Mutating a minibinder against a Bacillota GCN5-related N-acetyltransferase

The surface covered by this 70-residue minibinder is a small hydrophobic patch with charged neighbours, formed mainly by helices and loops of a GCN5-related N-acetyltransferase from Bacillota. Every structure and outcome described here is predicted by computation, and none has been measured.

Target sequence: MIIREIREDDAILFLDLQKTIEEETQFMLLESGERETAVAEKRKLIRAVLNRDNQTVFVVENNDGRLVGYLRALGGEYEKSRHTAYITMGVLQEFTGQGLGTRLLETLDEWAQHNGIHRLELIVMQPNKAAIGLYEKMGYEIEGTKRDSLFIDGVYVDEYYMGKLLPKS

Starting binder sequence: SEEEFLRKLFRGFDLTERQILKFLYYKFKDSDSEDGKRIIELIEQIANSTDEEEKRRLFDEIIDIYERMN

The predicted pose of the binder on its target:
Amino acid sequence: MIIREIREDDAILFLDLQKTIEEETQFMLLESGERETAVAEKRKLIRAVLNRDNQTVFVVENNDGRLVGYLRALGGEYEKSRHTAYITMGVLQEFTGQGLGTRLLETLDEWAQHNGIHRLELIVMQPNKAAIGLYEKMGYEIEGTKRDSLFIDGVYVDEYYMGKLLPKS
Amino acid sequence: SEEEFLRKLFRGFDLTERQILKFLYYKFKDSDSEDGKRIIELIEQIANSTDEEEKRRLFDEIIDIYERMN
């Protein structure tokens, strides 16, 4: 398996990857079937992400070209925040427990240091103990609780704000 | 054989394109829709073609159809 930056030609496979992960777990924001983005729009979104030097998407590609995981880093939009990146990550259930989340976060750290990113940040559902444990292992800290921000299966769910500061390049 | 079919289908395409063709083939091989049947017809034409320009044109047509469905 390799980790590489996304390309526009990945749009079909990447959209399918995101939809599949959303069907497999409640720990992604979108419910099953809620993602309605057209393939042509996904291609444009990929192009837009890659047009700025403080953002990117990494994909996990297996030996036959299947995409099995991703990490998206979206850079701060304004000059005062361009040193920040907000991350989203997902791995197919079949491929969890194989260290891919760690490899994606390591790839992110290297990319971030070379691209002027000082702060990495994310939001994670409080019940997602596996993801929280992974982020803490990788040096992220809980910075706050976003109370009752989601409604899932009849209950309100908290989210955590998490952040990590990188050495200055 | 299915293995031989996939080998003929993949010839001339990169890994991403091969996976797209594989994904669409299995998604639509039992489809009753006109668009799904057309995609399968085009995939079979690719597998039976030795003309690289024809294979590229057929691939682009498959992508156009799928993007309109979605």
């Amino acid at each position: 398996m390799i980790i590489r930056e996304i390309r526009e030609d990945d749009a079909i496979l990447f959209l399918d990857l995101q939809k599949t992960i959303e069907e497999e777990t409640q720990f992604m924001l979108l419910e099953s079937g809620e993602r309605e983005t057209a393939v042509a729009e996904k291609r444009k979104l990929i192009r837009a992400v890659l047009n700025r030097d403080n953002q990117t998407v990494f994909v996990v590609e297996n030996n036959d070209g299947r995409l099995v995981g991703y990490l998206r880093a979206l850079g701060g939009e304004y000059e005062k925040s361009r040193h920040t990146a907000y991350i989203t990550m997902g791995v197919l259930q079949e491929f969890t427990g194989q260290g891919l989340g760690t490899r994606l976060l390591e790839t992110l750290d290297e990319w971030a240091q070379h691209n002027g990113i000082h702060r990495l940040e994310l939001i994670v559902m409080q019940p997602n103990k596996a993801a929280i444990g992974l982020y803490e292992k990788m040096g992220y800290e809980i910075e706050g609780t976003k109370r009752d921000s989601l409604f899932i299966d009849g209950v309100y769910v908290d989210e955590y704000y998490m952040g990590k500061l990188l050495p200055k390049s | 054989s299915e293995e031989e079919f996939l080998r003929k289908l993949f010839r001339g395409f990169d890994l991403t394109e091969r996976q797209i063709l594989k994904f669409l083939y299995y998604k639509f091989k039992d489809s009753d829709s006109e668009d799904g049947k057309r995609i399968i017809e085009l995939i079979e034409q690719i597998a039976n073609s030795t003309d690289e320009e024809e294979k590229r044109r057929l691939f682009d047509e498959i992508i156009d159809i799928y993007e309109r469905m979605n």

The starting binder, our first working design, meets the target with two helices. On helix 2, Thr16 hydrogen-bonds to target Arg7, and Gln19 lies against target Leu13, Gly65 and Arg66. Binder Ile20 also touches Leu13, while Phe23 covers target Ile12 and Asp16. On helix 4, Tyr66 rests on target Ile12, and Glu67 contacts target Val39 and forms a salt bridge with target Arg43. All mutations are in the binder.

Design 1. I63T leaves computed binding about the same. Ile63, on helix 4, only grazes target Ile12 and Arg43, whereas threonine settles against Ile12. Both side chains are beta-branched, and threonine's methyl group may be enough to stand in here. The mutation is not kept.

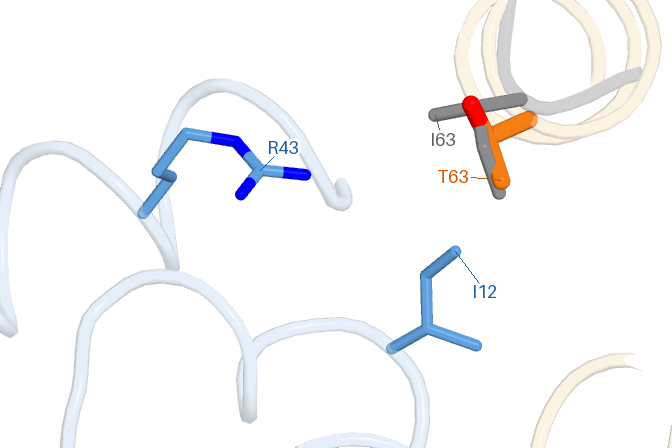
I63T beside target Ile12 and Arg43, with the old side chain in gray, the new one in orange and target residues in blue. Only one of the repeated predictions is pictured each time, with dashes for its possible hydrogen bonds; the text goes by what most predictions agree on, which may be fewer bonds.

Design 2. L15F with N70Y ranks lower than the working design. Binder Leu15 brushes target Glu61 and the loop from Asn63 to Gly65, and the terminal Asn70 sits loosely by target Ala38 and Val39. With aromatic rings at both positions, the binder cannot be placed reliably. Crowding is plausible, but this pair does not show which ring is responsible.

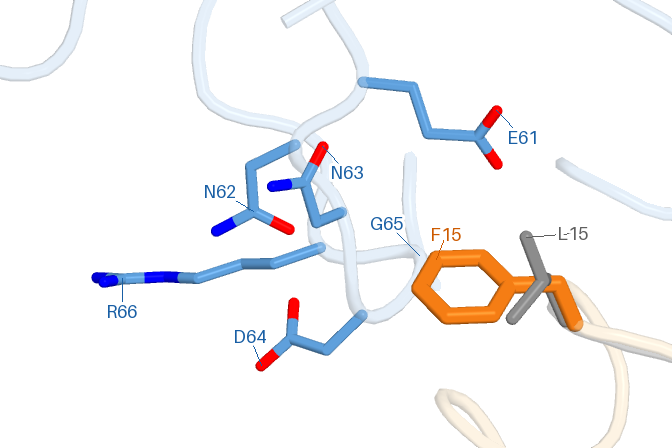
L15F, overlaid on the earlier pose, beside target residues Glu61 to Arg66.

Design 3. With Y66N, the modelled interaction gets weaker. The tyrosine lies on target Ile12, and the asparagine variant has no dependable docking arrangement. A short, polar amide is probably a poor cover for that hydrophobic side chain, and Tyr66 stays.

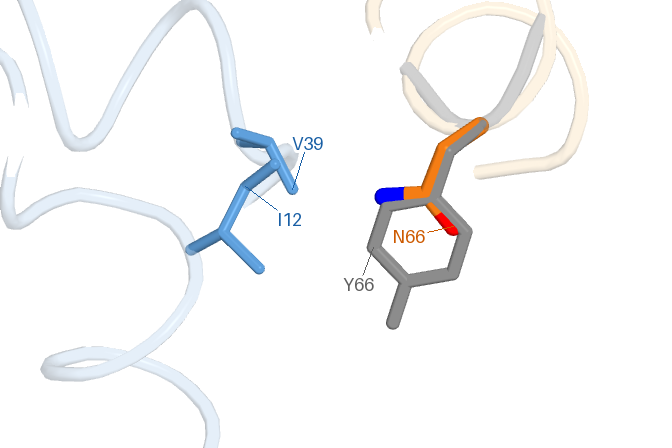
Y66N, overlaid on the earlier pose, with target Ile12 and Val39.

Design 4. F23L outperforms the starting binder in silico. Phenylalanine touches target Ile12 and Asp16, while leucine touches only Asp16, so its contacts alone do not explain the gain. The smaller side chain may let the helix seat better: in this model, binder Ile20 also reaches Ile12, and Leu15 rests on target Asp64. This becomes the working design.

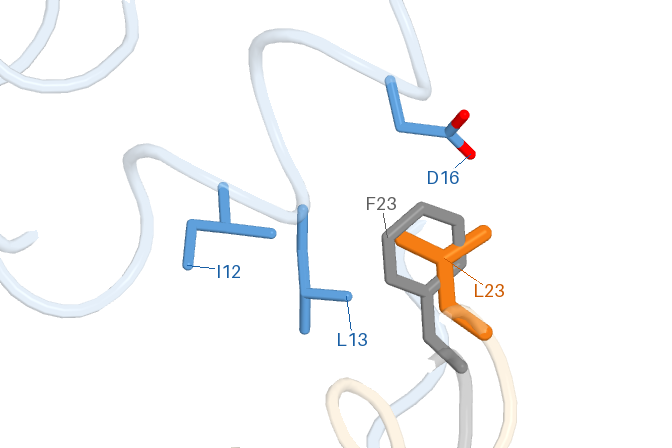
F23L with target Ile12, Leu13 and Asp16.

Design 5. L15F combined with L23M sends computed binding sharply down. The two leucines lie against target Asp64 and Asp16, respectively, and replacing them leaves no convincing complex. A broad ring or a longer, flexible methionine could each disturb the seating of helix 2. Both leucines are retained.

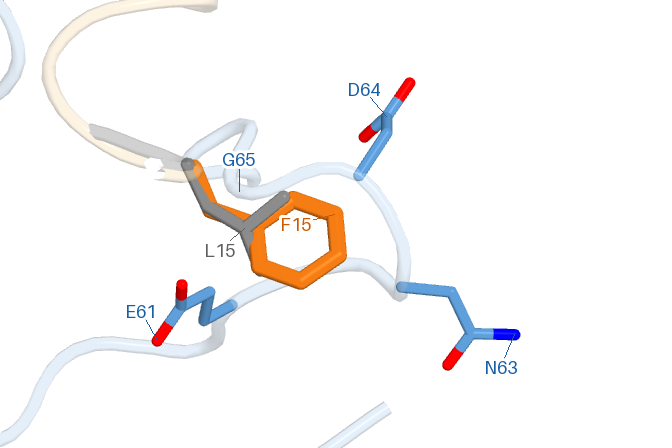
L15F, overlaid on the earlier pose, near target Glu61, Asn63, Asp64 and Gly65.

Design 6. L15W ranks far lower. Leucine fits beside target Asp64, but with tryptophan the binder's placement becomes uncertain. This time position 15 changes alone, suggesting that the space beside the target loop does not suit a large aromatic ring.

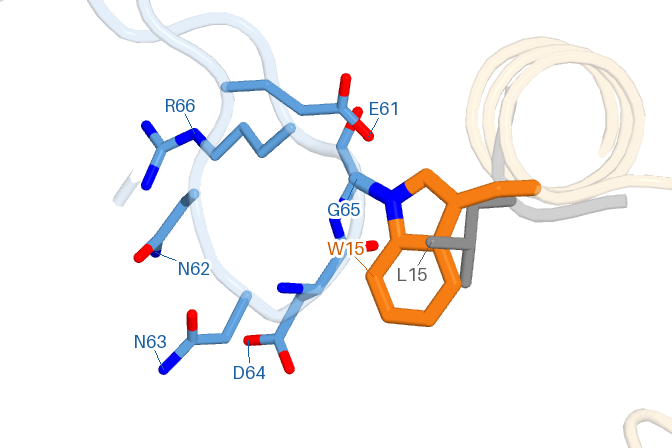
L15W beside target residues Glu61 to Arg66.

Design 7. Together, I20M and E67D underperform by a wide margin in silico. Binder Ile20 sits on target Ile12 and Leu13, and Glu67 reaches across target Val39 to Arg43. The variant yields no trustworthy model of the complex. Both swaps look conservative, yet methionine loses the branched shape and aspartate holds its charge on a shorter arm. Either could account for the loss.

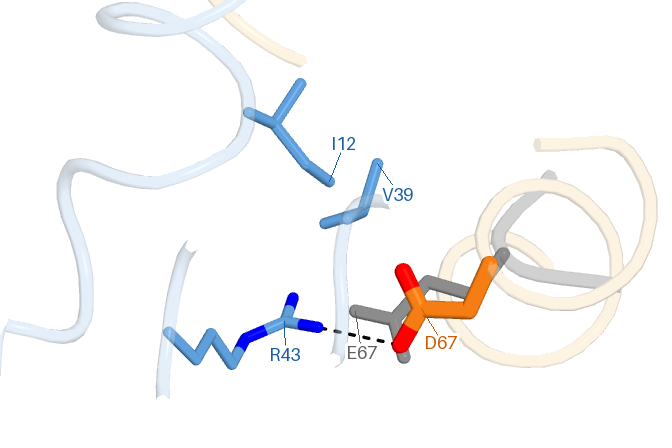
E67D with target Ile12, Val39 and Arg43.

Design 8. N70E makes no appreciable difference to the ranking. Asparagine hardly reaches target Ala38 and Val39, while glutamate lies against Ala38 without finding a salt-bridge partner. A contact from the chain's last residue, which is likely to be mobile, seems to count for little. Asn70 remains.

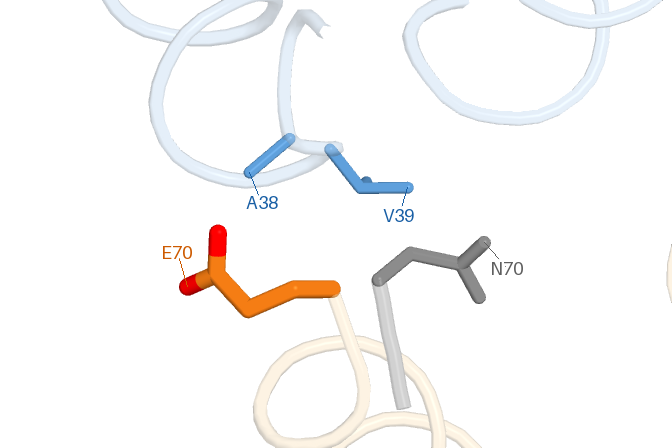
N70E near target Ala38 and Val39.

Design 9. E67K makes the modelled interaction much weaker. The mutation replaces the acidic partner of target Arg43 with a positive side chain, and no reliable binding position emerges. The likely cause is loss of the salt bridge, perhaps compounded by repulsion.

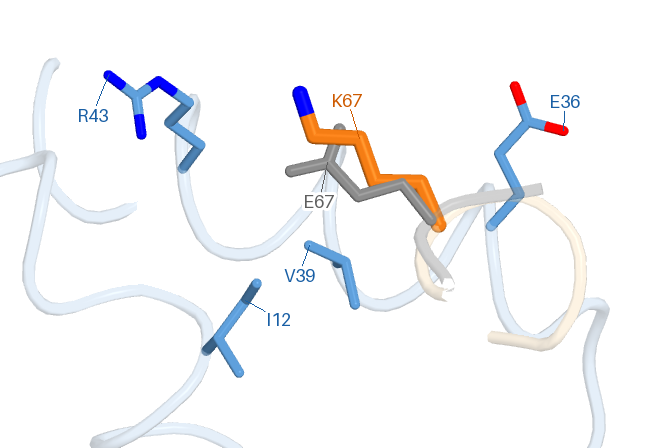
E67K with target Ile12, Glu36, Val39 and Arg43.

Design 10. Under I20W, computed binding drops steeply. Isoleucine nestles against target Ile12 and Leu13, whereas the tryptophan variant cannot be docked with confidence. Hydrophobicity alone is apparently insufficient, and the indole is probably too large for this central position.

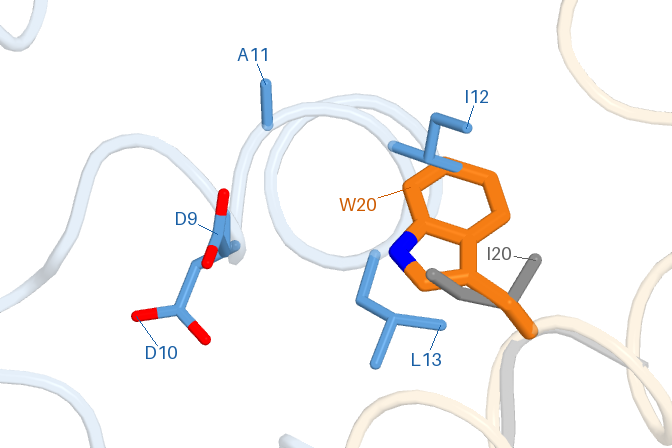
I20W, overlaid on the earlier pose, beside target residues Asp9 to Leu13.

Design 11. I20V ranks about level with the working design. Valine is one carbon smaller than isoleucine but keeps the beta branch and the contacts with target Ile12 and Leu13. Set beside the tryptophan result, this points to a preference for compact aliphatic side chains. With nothing gained, Ile20 stays.

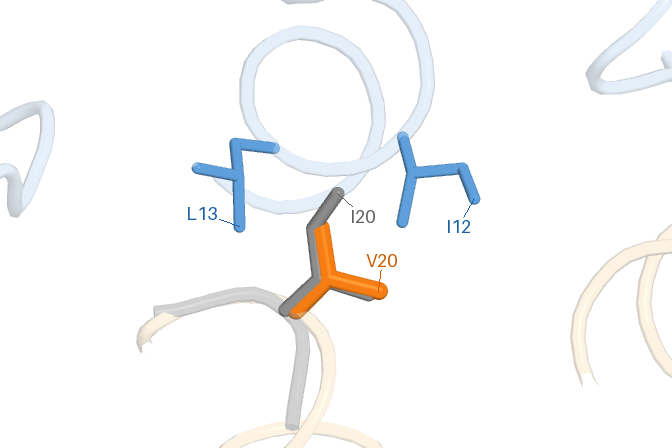
I20V with target Ile12 and Leu13.

Design 12. Y66L paired with E67M underperforms in silico. In the working design, Tyr66 touches target Ile12 and Val39, and leucine keeps only Ile12. Methionine spreads over target Val39, Ala40 and Arg43 but cannot form the salt bridge. The extra packing seems not to replace the charge pair, although the change at position 66 may share the blame.

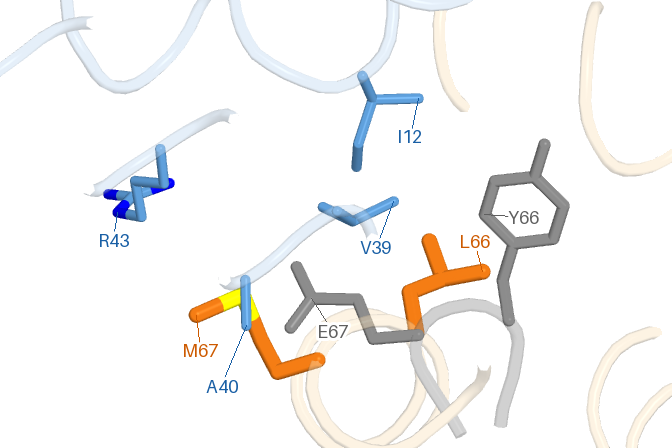
Y66L and E67M with target Ile12, Val39, Ala40 and Arg43.

Design 13. With Q19A and I63V, computed binding goes up. Binder Gln19 contacts target Leu13, Asp64, Gly65 and Arg66 and hydrogen-bonds to the Asp64 backbone, while alanine retains only Leu13 and Gly65. Val63 touches target Ile12, as isoleucine does. The shorter contact list does not explain the gain. Alanine may favor the helix or allow a closer approach to the loop, but neither mutation is tested alone. Both enter the working design.

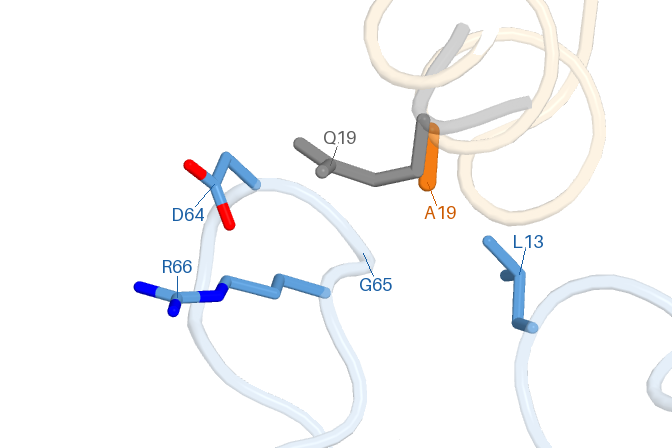
Q19A with target Leu13, Asp64, Gly65 and Arg66.

Design 14. A19R ranks much lower. Alanine's methyl group tucks against target Leu13 and Gly65, and arginine leaves the complex poorly defined. Glutamine is accommodated here in earlier designs, so the trouble may be arginine's greater length, its positive charge near the target's own arginines, or both.

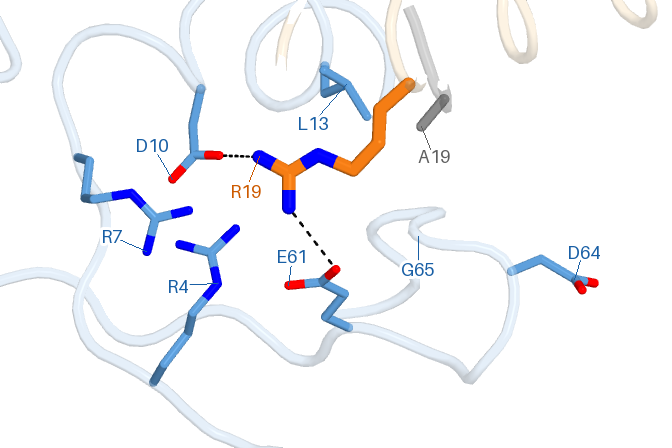
A19R among target Arg4, Arg7, Asp10, Leu13, Glu61, Asp64 and Gly65.

Design 15. L15F, now on its own, greatly weakens the modelled interaction. Leucine contacts target Asp64, while phenylalanine extends over Asn63, Asp64 and Gly65. Touching more residues need not mean fitting better: as with tryptophan, a rigid ring probably sits badly against this polar loop. The same mutation may well contribute to the losses in designs 2 and 5.

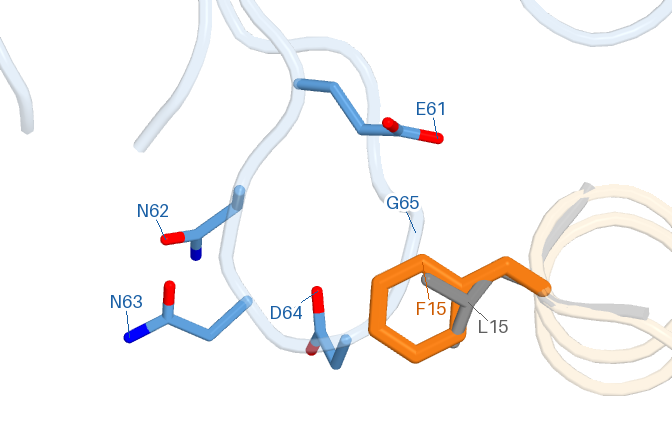
L15F beside target residues Glu61 to Gly65.

Design 16. E67R brings a large fall in computed binding. Arginine still touches target Val39, but it puts a positive charge next to target Arg43 in place of the salt bridge. Binder Ile20 also loses its contact with target Ile12, suggesting that the disturbance spreads to helix 2. Lysine and arginine thus tell the same story, and Glu67 is retained.

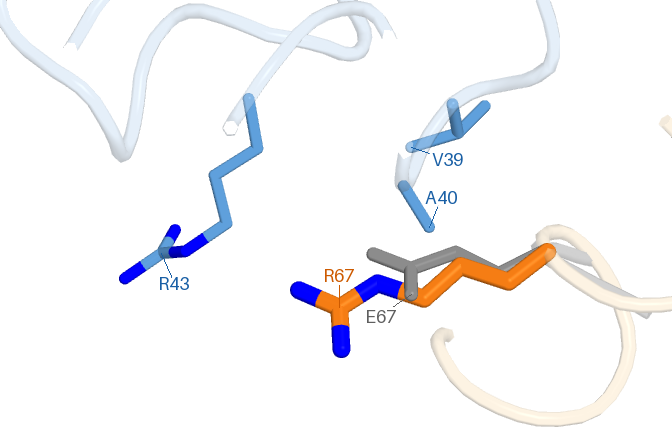
E67R with target Val39, Ala40 and Arg43.

Design 17. A19K together with L23F underperforms heavily in silico. Binder Ala19 lies against target Leu13 and Gly65, and Leu23 against target Asp16, but the variant's placement is too uncertain to assign contacts. Lysine resembles the arginine of design 14, and phenylalanine reverses design 4, so both may contribute.

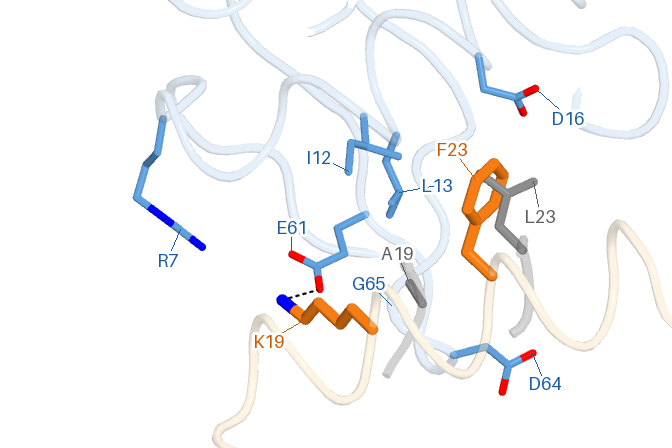
A19K and L23F with target Arg7, Ile12, Leu13, Asp16, Glu61, Asp64 and Gly65.

Design 18. E17R makes the modelled interaction stronger. Glu17, on helix 2, has no consistent contact with the target, whereas arginine forms a salt bridge with target Asp9. The gain probably comes from giving this acidic residue a partner of opposite charge while the existing contacts stay in place. The mutation joins the working design.

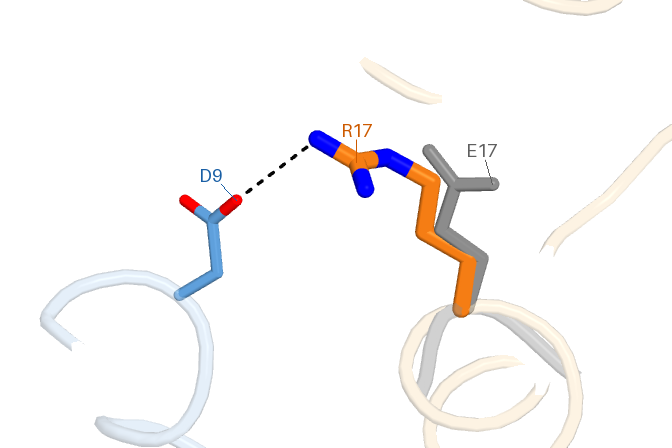
E17R with target Asp9.

Design 19. After Y66V, computed binding holds roughly steady. Tyrosine touches target Ile12, and valine touches both Ile12 and Val39. Nearby, binder Glu67 gains a contact with target Ala40, while Val63 loses its contact with Ile12. Compared with the asparagine result, this suggests that hydrophobic character matters more here than the ring itself. The working design keeps Tyr66.

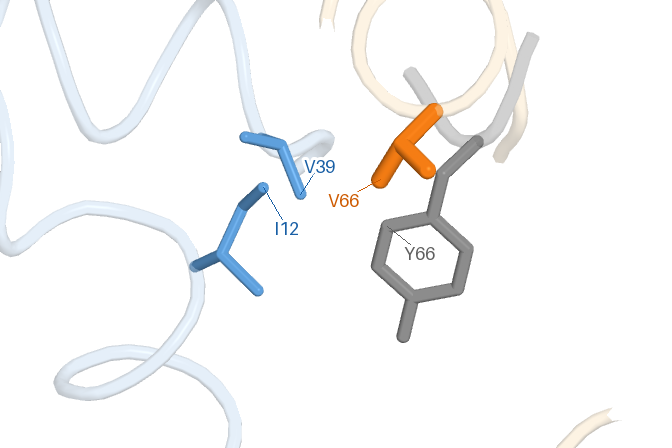
Y66V with target Ile12 and Val39.

The best binder overall is design 18, which carries E17R, Q19A, F23L and I63V. It ranks far higher than the starting binder, and its interface is predicted with confidence.

Final binder sequence: SEEEFLRKLFRGFDLTRRAILKLLYYKFKDSDSEDGKRIIELIEQIANSTDEEEKRRLFDEIVDIYERMN

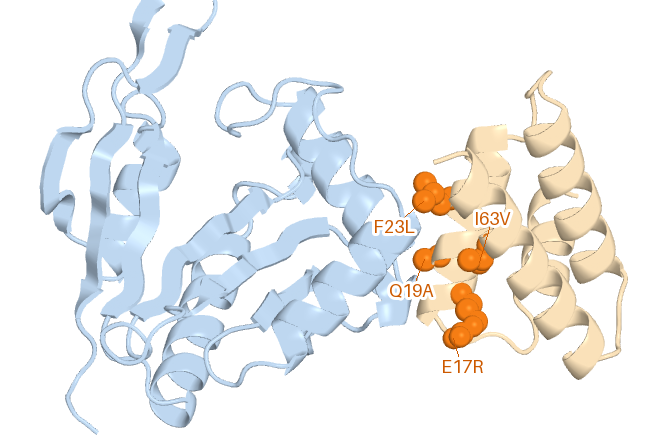
The final complex, with the target in pale blue, the binder in pale orange and side chains that differ from the start as orange spheres.

The predictions favor a binder that covers target Ile12 and Leu13 with closely fitting hydrophobic side chains. Binder position 20 takes isoleucine or valine, and position 66 takes tyrosine or valine. Position 63 appears tolerant among the beta-branched residues tried. Along helix 2, the favored side chains are modest in size: leucine at 15 against target Asp64, leucine at 23 against target Asp16, and alanine at 19 against target Leu13 and Gly65, though alanine's benefit is seen only together with Val63.

Around this patch, the predictions favor complementary charges, with binder Glu67 paired to target Arg43 and binder Arg17 to target Asp9. Binder Thr16 keeps its hydrogen bond to target Arg7, but its importance is untested. The substitutions to avoid, according to these models, are aromatic rings at 15, tryptophan at 20, a return to phenylalanine at 23, long basic side chains at 19, asparagine at 66 and positive charge at 67.